Scientist: The site I'm looking at centres on an aspartate in the Asp-Thr-Gly motif typical of aspartic proteases. The target is a peptidase A2 domain-containing protein from Bacteroidota, possibly just one domain of it.

The target sequence is MKHVVSLRLIELEENNYHLVLASQFPGGREYTWVIDTGASRSVFDLTLTECYTSLPEGEEMNVQSAGIGAPALEASLGILSPFSAGPLTFPPMKIALLDLTHINDLYFHAVGEKICGLIGSDFLMEHRAIIDFGKLEMVLMRPHKTRKPRS

The starting design, an 87-residue minibinder, is MKKPFKVTKMEYSSDSIEAEIEFEENGKKYRIRITASNVDKIKLEKLVKVIKDVFSKSKNRTELGEQLHILRKFVKGFLKVELEELN

Modelled complex:
């Protein structure tokens, strides 16, 4: 069964568009993600400590590095709390943690909003995402092996 | 421990930024060069500040790379990042 979630388009400056997804975390916390098909791994704001538990130092994960990182370098990692977007609730997931304070200063100055992180291709592939820039929608499917029922 | 990145250049004008840092890893020396051009004058000051903060607060090359990746998305690819091994 497919589920449709609405996206918003943020224009940071002329011809610089970001697609964003609203989400809801436990405790009534609402946060905005940037969809980033150019990121191999999703990233979450390290300062939002109520939304994750840290993993031990020394674990490795490949993260997007602007061409300067080594593939096996250590990253700060955590287990993200369950969250929802539209009709869907997502289970806890392993995620890279990064302090986004400085980036959020730029975002807030530009558009009056902050982001909680980036949704990368790990999430998008797991949920077989279809991104529709024309409709500003994202279609998500659960990964499973059974055929969808037909009416 | 000392900060891993030594700033060796931080120059900027009305619409451009050129920054360089050097670091050592596994006995080898490296330079990262960051250039941005055609930057909006109003945003240039904030961008310089963010670049300085990212250099001073990143613990390792992986964190620096993650920060720069996100920053490049914000500035729509006007920010070029180059890594060079020094001999």
């Amino acid at each position: 069964m497919k589920h449709v979630v609405s996206l918003r388009l943020i224009e940071l400056e002329e011809n610089n568009y970001h697609l964003v997804l609203a989400s809801q975390f436990p405790g009534g916390r609402e946060y905005t993600w940037v969809i980033d098909t150019g990121a191999s791994r999703s990233v979450f704001d390290l300062t939002l400590t109520e939304c994750y538990t840290s993993l031990p130092e020394g674990e490795e994960m490949n993260v997007q590095s602007a061409g300067i990182g080594a593939p096996a370098l250590e990253a700060s990692l955590g287990i993200l709390s369950p969250f929802s977007a539209g009709p869907l609730t997502f289970p806890p997931m392993k995620i890279a943690l990064l302090d986004l304070t400085h980036i959020n200063d730029l975002y807030f100055h530009a558009v009056g909003e902050k982001i909680c992180g980036l949704i990368g291709s790990d999430f998008l592939m797991e949920h077989r995402a279809i991104i529709d820039f024309g409709k500003l929608e994202m279609v998500l499917m659960r990964p499973h092996k059974t055929r969808k029922p037909r009416s | 421990m000392k900060k891993p990145f030594k700033v060796t250049k931080m120059e900027y004008s009305s619409d451009s930024i050129e920054a360089e840092i050097e670091f050592e890893e596994n006995g080898k020396k490296y330079r990262i060069r960051i250039t941005a051009s055609n930057v909006d004058k109003i945003k240039l000051e904030k961008l310089v500040k963010v670049i300085k903060d990212v250099f001073s607060k990143s613990k390792n090359r992986t964190e620096l790379g993650e920060q720069l990746h996100i920053l490049r998305k914000f500035v729509k690819g006007f920010l070029k990042v180059e890594l060079e091994e020094l001999n």

How do they meet?

Colleague: Every structure and binding effect here is computed, with nothing measured at the bench. The binder's second helix lies across that aspartate, the target's D36, and nearby hydrophobic side chains. Its first helix leans against the target helix bearing H102 and L106, while several binder residues gather around I68 in a target loop. Each mutant is compared with the parent, meaning the leading design at that point.

Scientist: What happens with E63K, Q67F and R72K in the binder?

Colleague: That mutant is far less likely to bind, by the model. In the parent, Q67 rests against the target's L98 and hydrogen bonds to the backbone of D99, while E63 and R72 only graze the target. Phenylalanine cannot make that bond, but the mutant has no reliable placement, so the cause is uncertain.

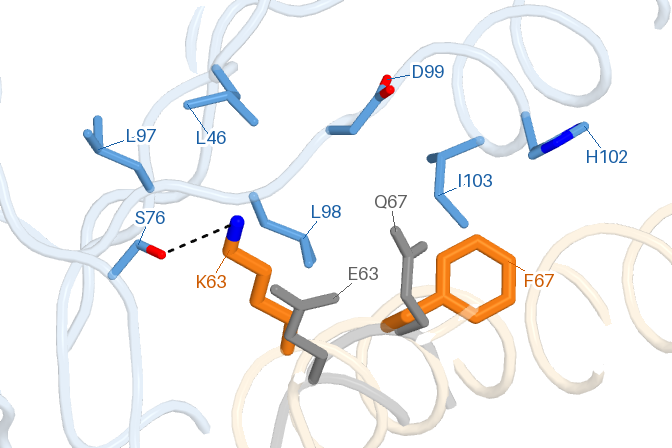
Q67F and E63K near the target's L98 and D99, with old side chains gray, new ones orange and target residues blue. These views use one predicted model apiece and draw its polar contacts as dashes; the text follows the consensus of the predictions, so the two can differ.

Scientist: And I32Q, D53E and L64P?

Colleague: Binding again becomes far less likely in the model, with no trustworthy pose. The binder's I32 and L64 originally nestle against the target's I68, and D53 hydrogen bonds to its H102. Glutamine makes a hydrophobic contact polar, and proline can disrupt the second helix; either could contribute.

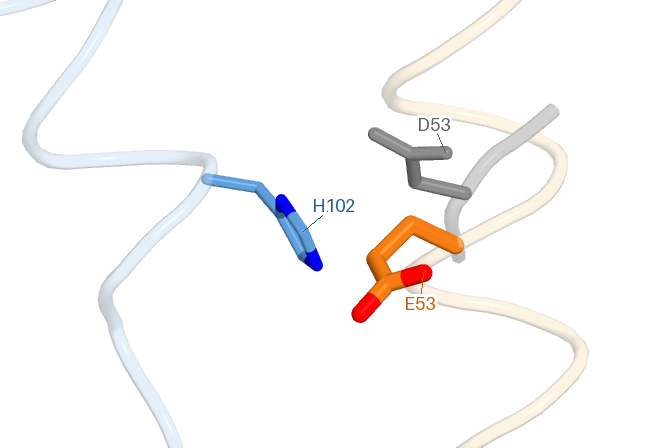
D53E beside the target's H102, with the mutant laid onto the parent's pose.

Scientist: What about R61E with K76F?

Colleague: The model makes this one less likely to bind. The binder's R61, in the second helix, hydrogen bonds to the backbone of the target's I68, whereas glutamate keeps no lasting contact. Binder loop residue 76 trades the target's N16 for L106 as the pose shifts. New hydrophobic contacts form, but apparently do not repay those lost at the target's V63, Q64 and I68.

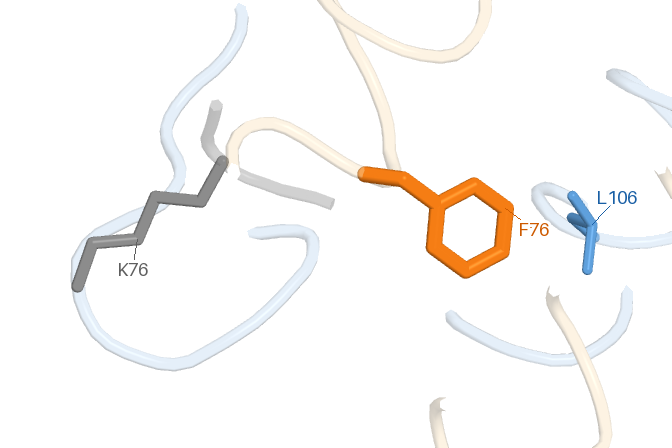
K76F near the target's L106, with the parent laid onto the new pose.

Scientist: How does V75P fare alone?

Colleague: It is less likely to bind, by the model. Either residue only brushes the target's E13 and N16, yet contacts with its V63, Q64 and I68 disappear while polar ones form elsewhere. Proline may distort the end of the binder's second helix.

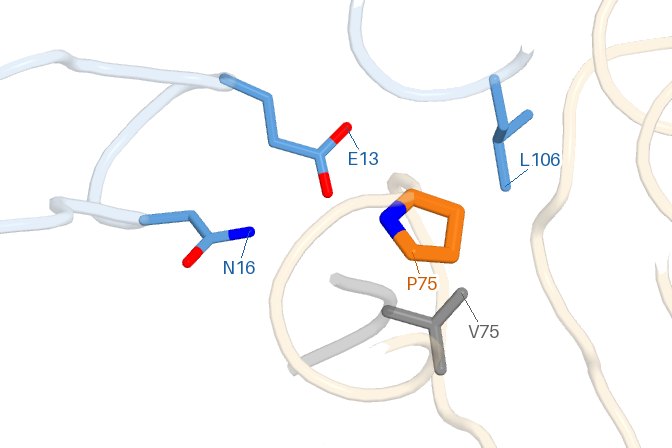
V75P near the target's E13, N16 and L106.

Scientist: Take E25H, E66R and I70L.

Colleague: The predicted likelihood of binding is about the same, so the parent stays. The binder's L70 meets the target's I103 and L118 just as isoleucine does. Arginine at binder position 66 keeps the target's L98, but loses V63 and approaches the like-charged R41. The binder's strand residue H25 picks up the target's A70. Gains and losses may cancel.

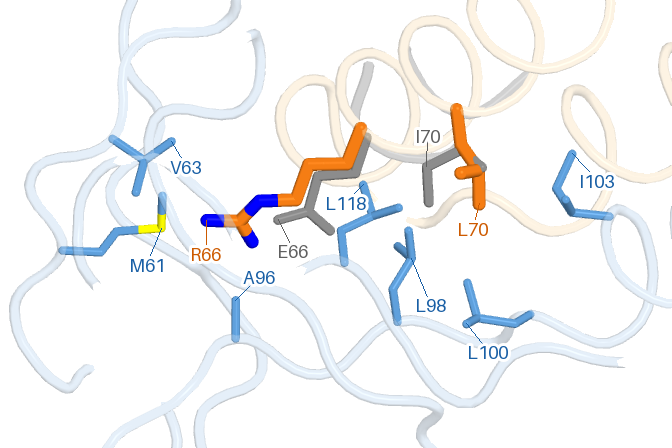
E66R and I70L among the target's V63, L98, I103 and L118.

Scientist: What does F74K do?

Colleague: It leaves the design far less likely to bind, by the model. The binder's F74, late in the second helix, fits against the target's L12 and Y107, and its backbone hydrogen bonds to N16. With lysine, no dependable pose emerges. A charged, flexible chain is probably a poor replacement for a ring in that hydrophobic patch.

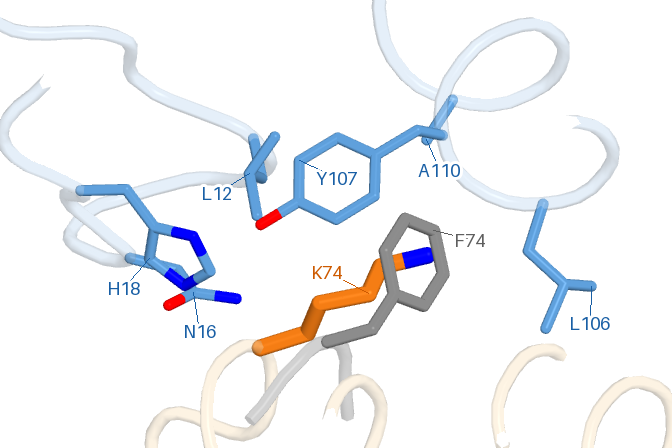
F74K among the target's L12, N16 and Y107.

Scientist: And D40S together with H69Y?

Colleague: This mutant is more likely to bind, by the model, and becomes the parent. The binder's H69 hydrogen bonds to the target's D36 and touches Q64. Tyrosine keeps both, adds packing with D36, A39 and L118, and hydrogen bonds to the backbone of G38 and A39. Its longer ring and hydroxyl seem suited to this partly polar pocket. Binder loop residue 40 goes from no lasting contact to grazing the target's E13, where shedding a negative charge might also help. The pair shares the credit.

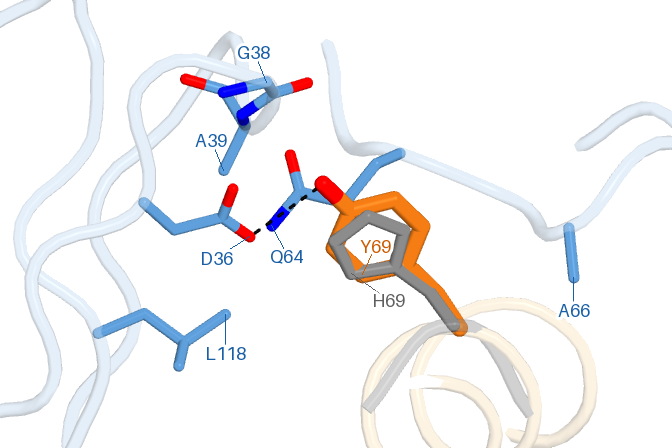
H69Y beside the target's D36, G38, A39, Q64 and L118.

Scientist: What comes of R61Y and L64M?

Colleague: By the model, binding is far less likely. Tyrosine at binder position 61 gives up arginine's bond to the backbone of the target's I68 and settles against A70, P71 and L73, bonding to P71's backbone. The binder's M64 and I32 both lose the target's I68. The new contacts seem a poor trade for that cluster.

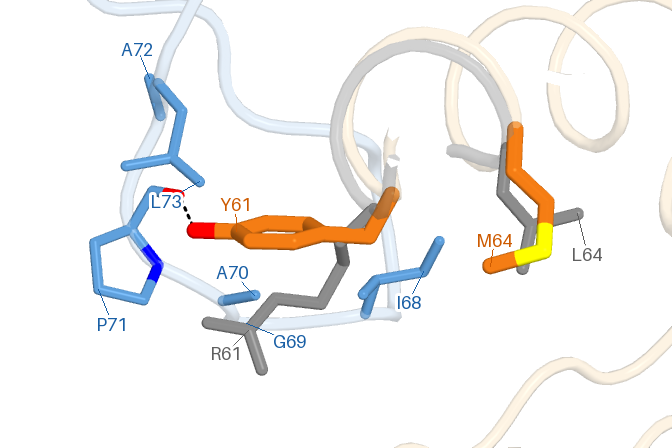
R61Y and L64M along the target loop from I68 to L73.

Scientist: How about Q67R with V81A?

Colleague: The pair is far less likely to bind in the model. Arginine at binder position 67 still lies against the target's L98 but loses the bond to D99's backbone, which may need glutamine's shorter reach. At binder strand position 81, valine and alanine both just skim the target's A66 and I68, though the smaller residue could loosen the binder's own core.

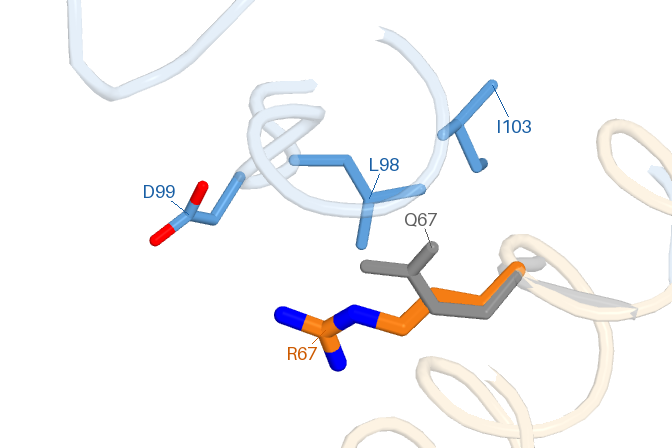
Q67R beside the target's L98, D99 and I103.

Scientist: G65A adds only a methyl group. What follows?

Colleague: The design becomes less likely to bind, by the model. The binder's G65, in the second helix, lightly touches the target loop at Q64, S65, A66 and I68. Alanine gains a contact with I68, so the contacts alone don't explain the decline. The loop may need the room glycine leaves.

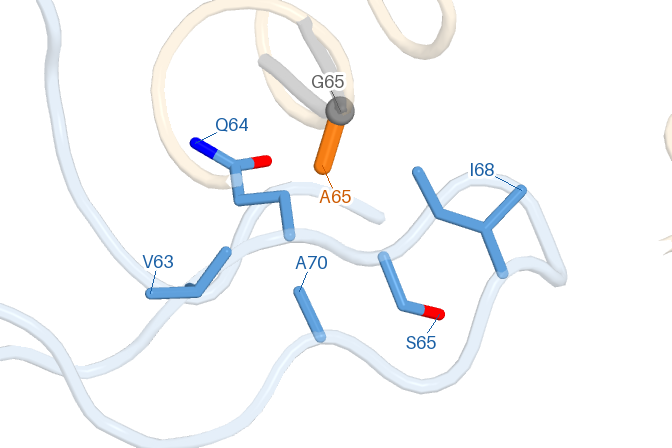
G65A near the target's Q64, S65 and I68.

Scientist: And K57S?

Colleague: The model finds it more likely to bind, so it joins the parent. Lysine in the binder's first helix leans on the target's H102, which serine scarcely reaches. Meanwhile the binder's K46 gains the target's D105, and R61 gains A70. A shorter side chain may let the helices settle better, though the local contacts give no clear reason.

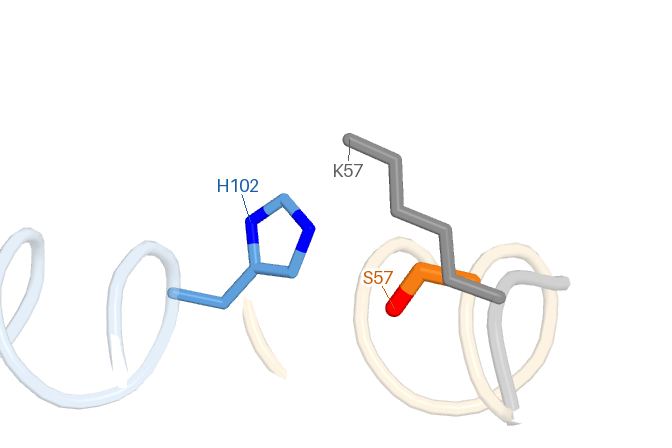
K57S beside the target's H102.

Scientist: What is the result for G65Y?

Colleague: Far less likely to bind, by the model. Tyrosine makes no lasting contact where glycine skims the target loop. The binder's I32 and L64 lose the target's I68, and R61 loses A70. With the alanine result, this suggests that added bulk crowds the loop, and more bulk costs more.

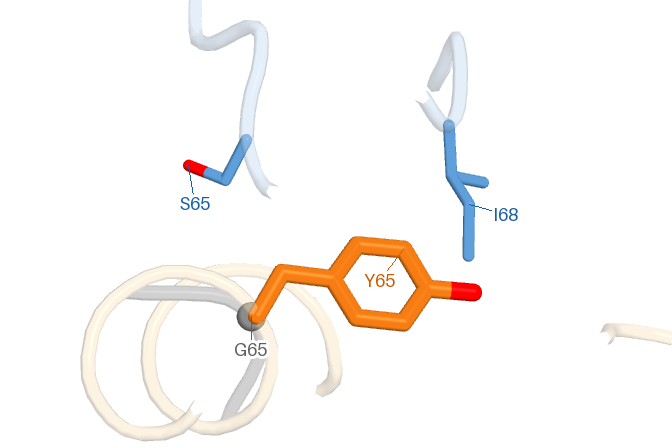
G65Y near the target's S65 and I68.

Scientist: Does V54I change anything?

Colleague: It is about as likely to bind as the parent, by the model, and is not kept. Valine in the binder's first helix grazes the target's H102; isoleucine grazes I103 as well. This peripheral position seems to tolerate the extra carbon without profiting from it.

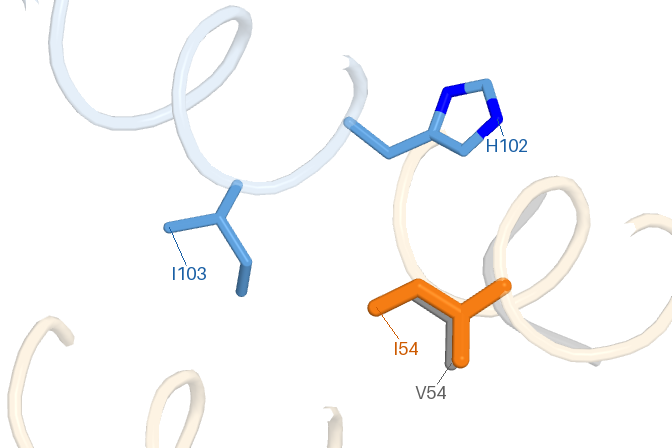
V54I near the target's H102 and I103.

Scientist: What about S40A, R61A and Y69R?

Colleague: Together they make binding far less likely in the model. Arginine at binder position 69 forms a salt bridge with the target's D36, but gives up tyrosine's backbone bonds and its packing with Q64 and L118. The binder's A61 loses the target loop, and A40 its faint touch on E13. No single substitution can be blamed, but the salt bridge does not rescue the set.

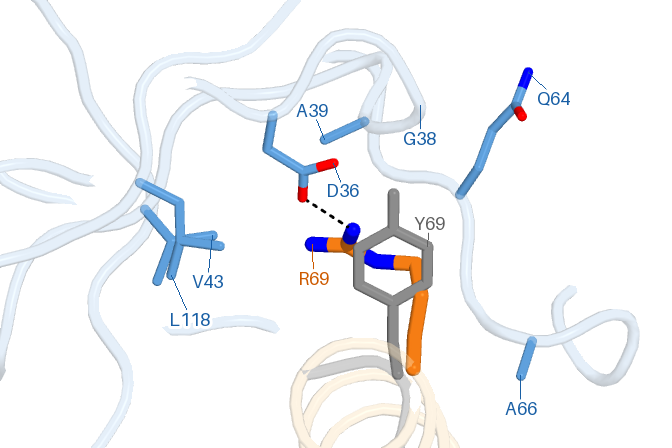
Y69R among the target's D36, G38, A39, Q64 and L118.

Scientist: And K76G?

Colleague: The model sees about the same likelihood of binding, and the parent stands. In this parent, the binder's K76 hydrogen bonds with the target's E13 and the backbone of E14; glycine merely brushes N16. Those polar contacts may be worth little, or be offset by small rearrangements nearby.

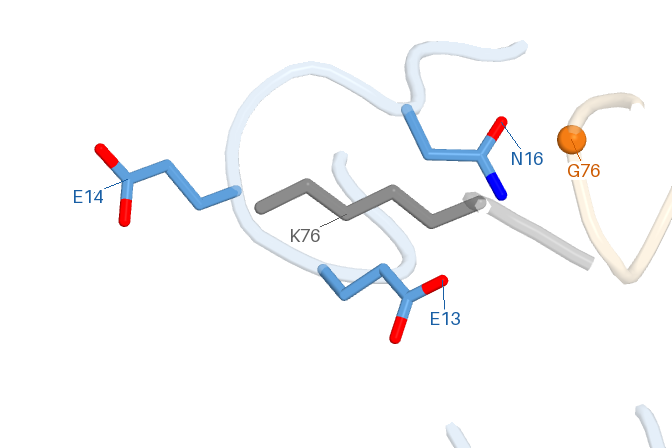
K76G near the target's E13, E14 and N16.

Scientist: What does R61S do by itself?

Colleague: It is far less likely to bind, by the model. The binder's R61 hydrogen bonds to the backbone of the target's I68 and G69 and lies against A70, while serine hardly reaches I68. This isolates the position, and agrees with the other mutants lacking that arginine: its length and hydrogen-bond donors appear to secure the loop.

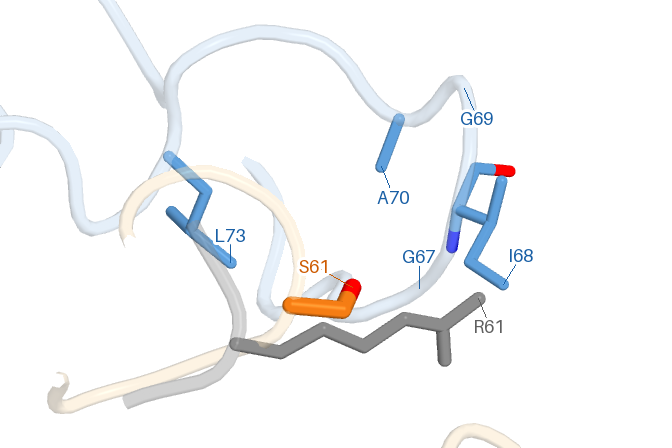
R61S beside the target's I68, G69 and A70.

Scientist: How do K73R, V75M and F78R fare?

Colleague: This mutant is more likely to bind, by the model, and becomes the parent. Arginine at binder position 73 keeps lysine's salt bridge to the target's D36, lies against H18 while still hydrogen bonding to it, and adds a bond to the backbone of I35. Its broad guanidinium group can serve several partners at once. In the binder's following loop, F78 has no lasting contact, whereas R78 forms a salt bridge with the target's E13. The binder's M75, like valine, stays marginal. Both arginines plausibly help, but neither is tested alone.

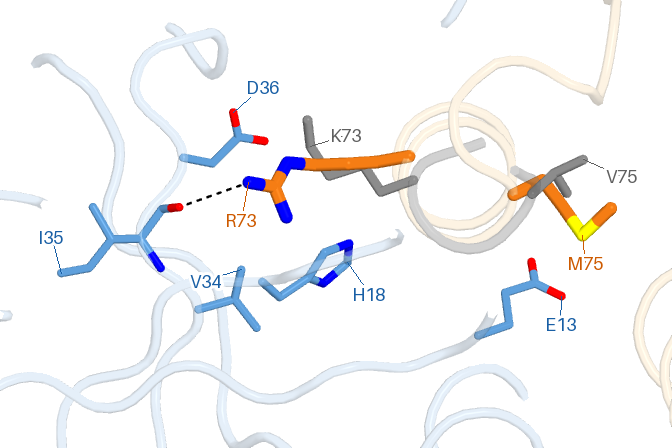
K73R and V75M near the target's E13, H18, I35 and D36.

Scientist: Which design comes out best overall?

Colleague: That one, carrying D40S, K57S, H69Y, K73R, V75M and F78R. By the model it is far more likely to bind than the starting design, and its predicted interface is confident.

Its sequence is MKKPFKVTKMEYSSDSIEAEIEFEENGKKYRIRITASNVSKIKLEKLVKVIKDVFSSSKNRTELGEQLYILRRFMKGRLKVELEELN

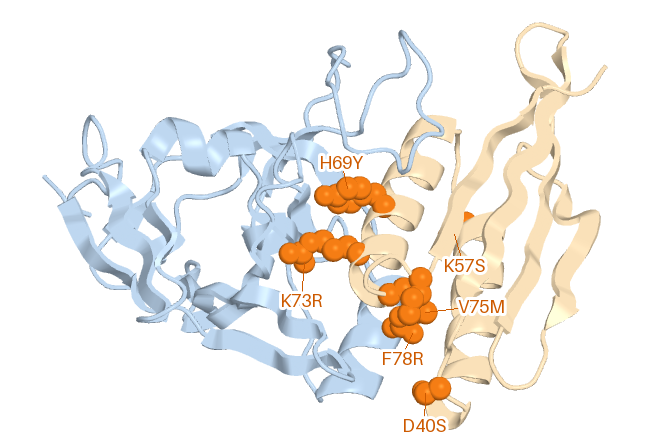
The final complex, with the target pale blue, the binder pale orange and side chains that differ from the start as orange spheres.

Scientist: So what does this target want from a binder?

Colleague: The predictions favor a helix that surrounds the target's D36 with hydrogen bonds, from tyrosine at binder position 69 and arginine at 73. Beside them, the binder's F74 supplies a ring for the target's L12 and Y107, and isoleucine or leucine at 70 covers I103 and L118. The target's I68 loop is best met by the binder's R61, with hydrophobic I32, L64 and L83 around it and glycine leaving room at 65.

With less certainty, since they change only alongside other substitutions, the predictions favor the binder's Q67 for the target's D99 backbone and R78 for its E13. A small serine suits binder position 57, while 54 and 76 look tolerant. They argue against replacing R61, adding bulk at 65, burying a charge at 74, or putting proline in the second helix.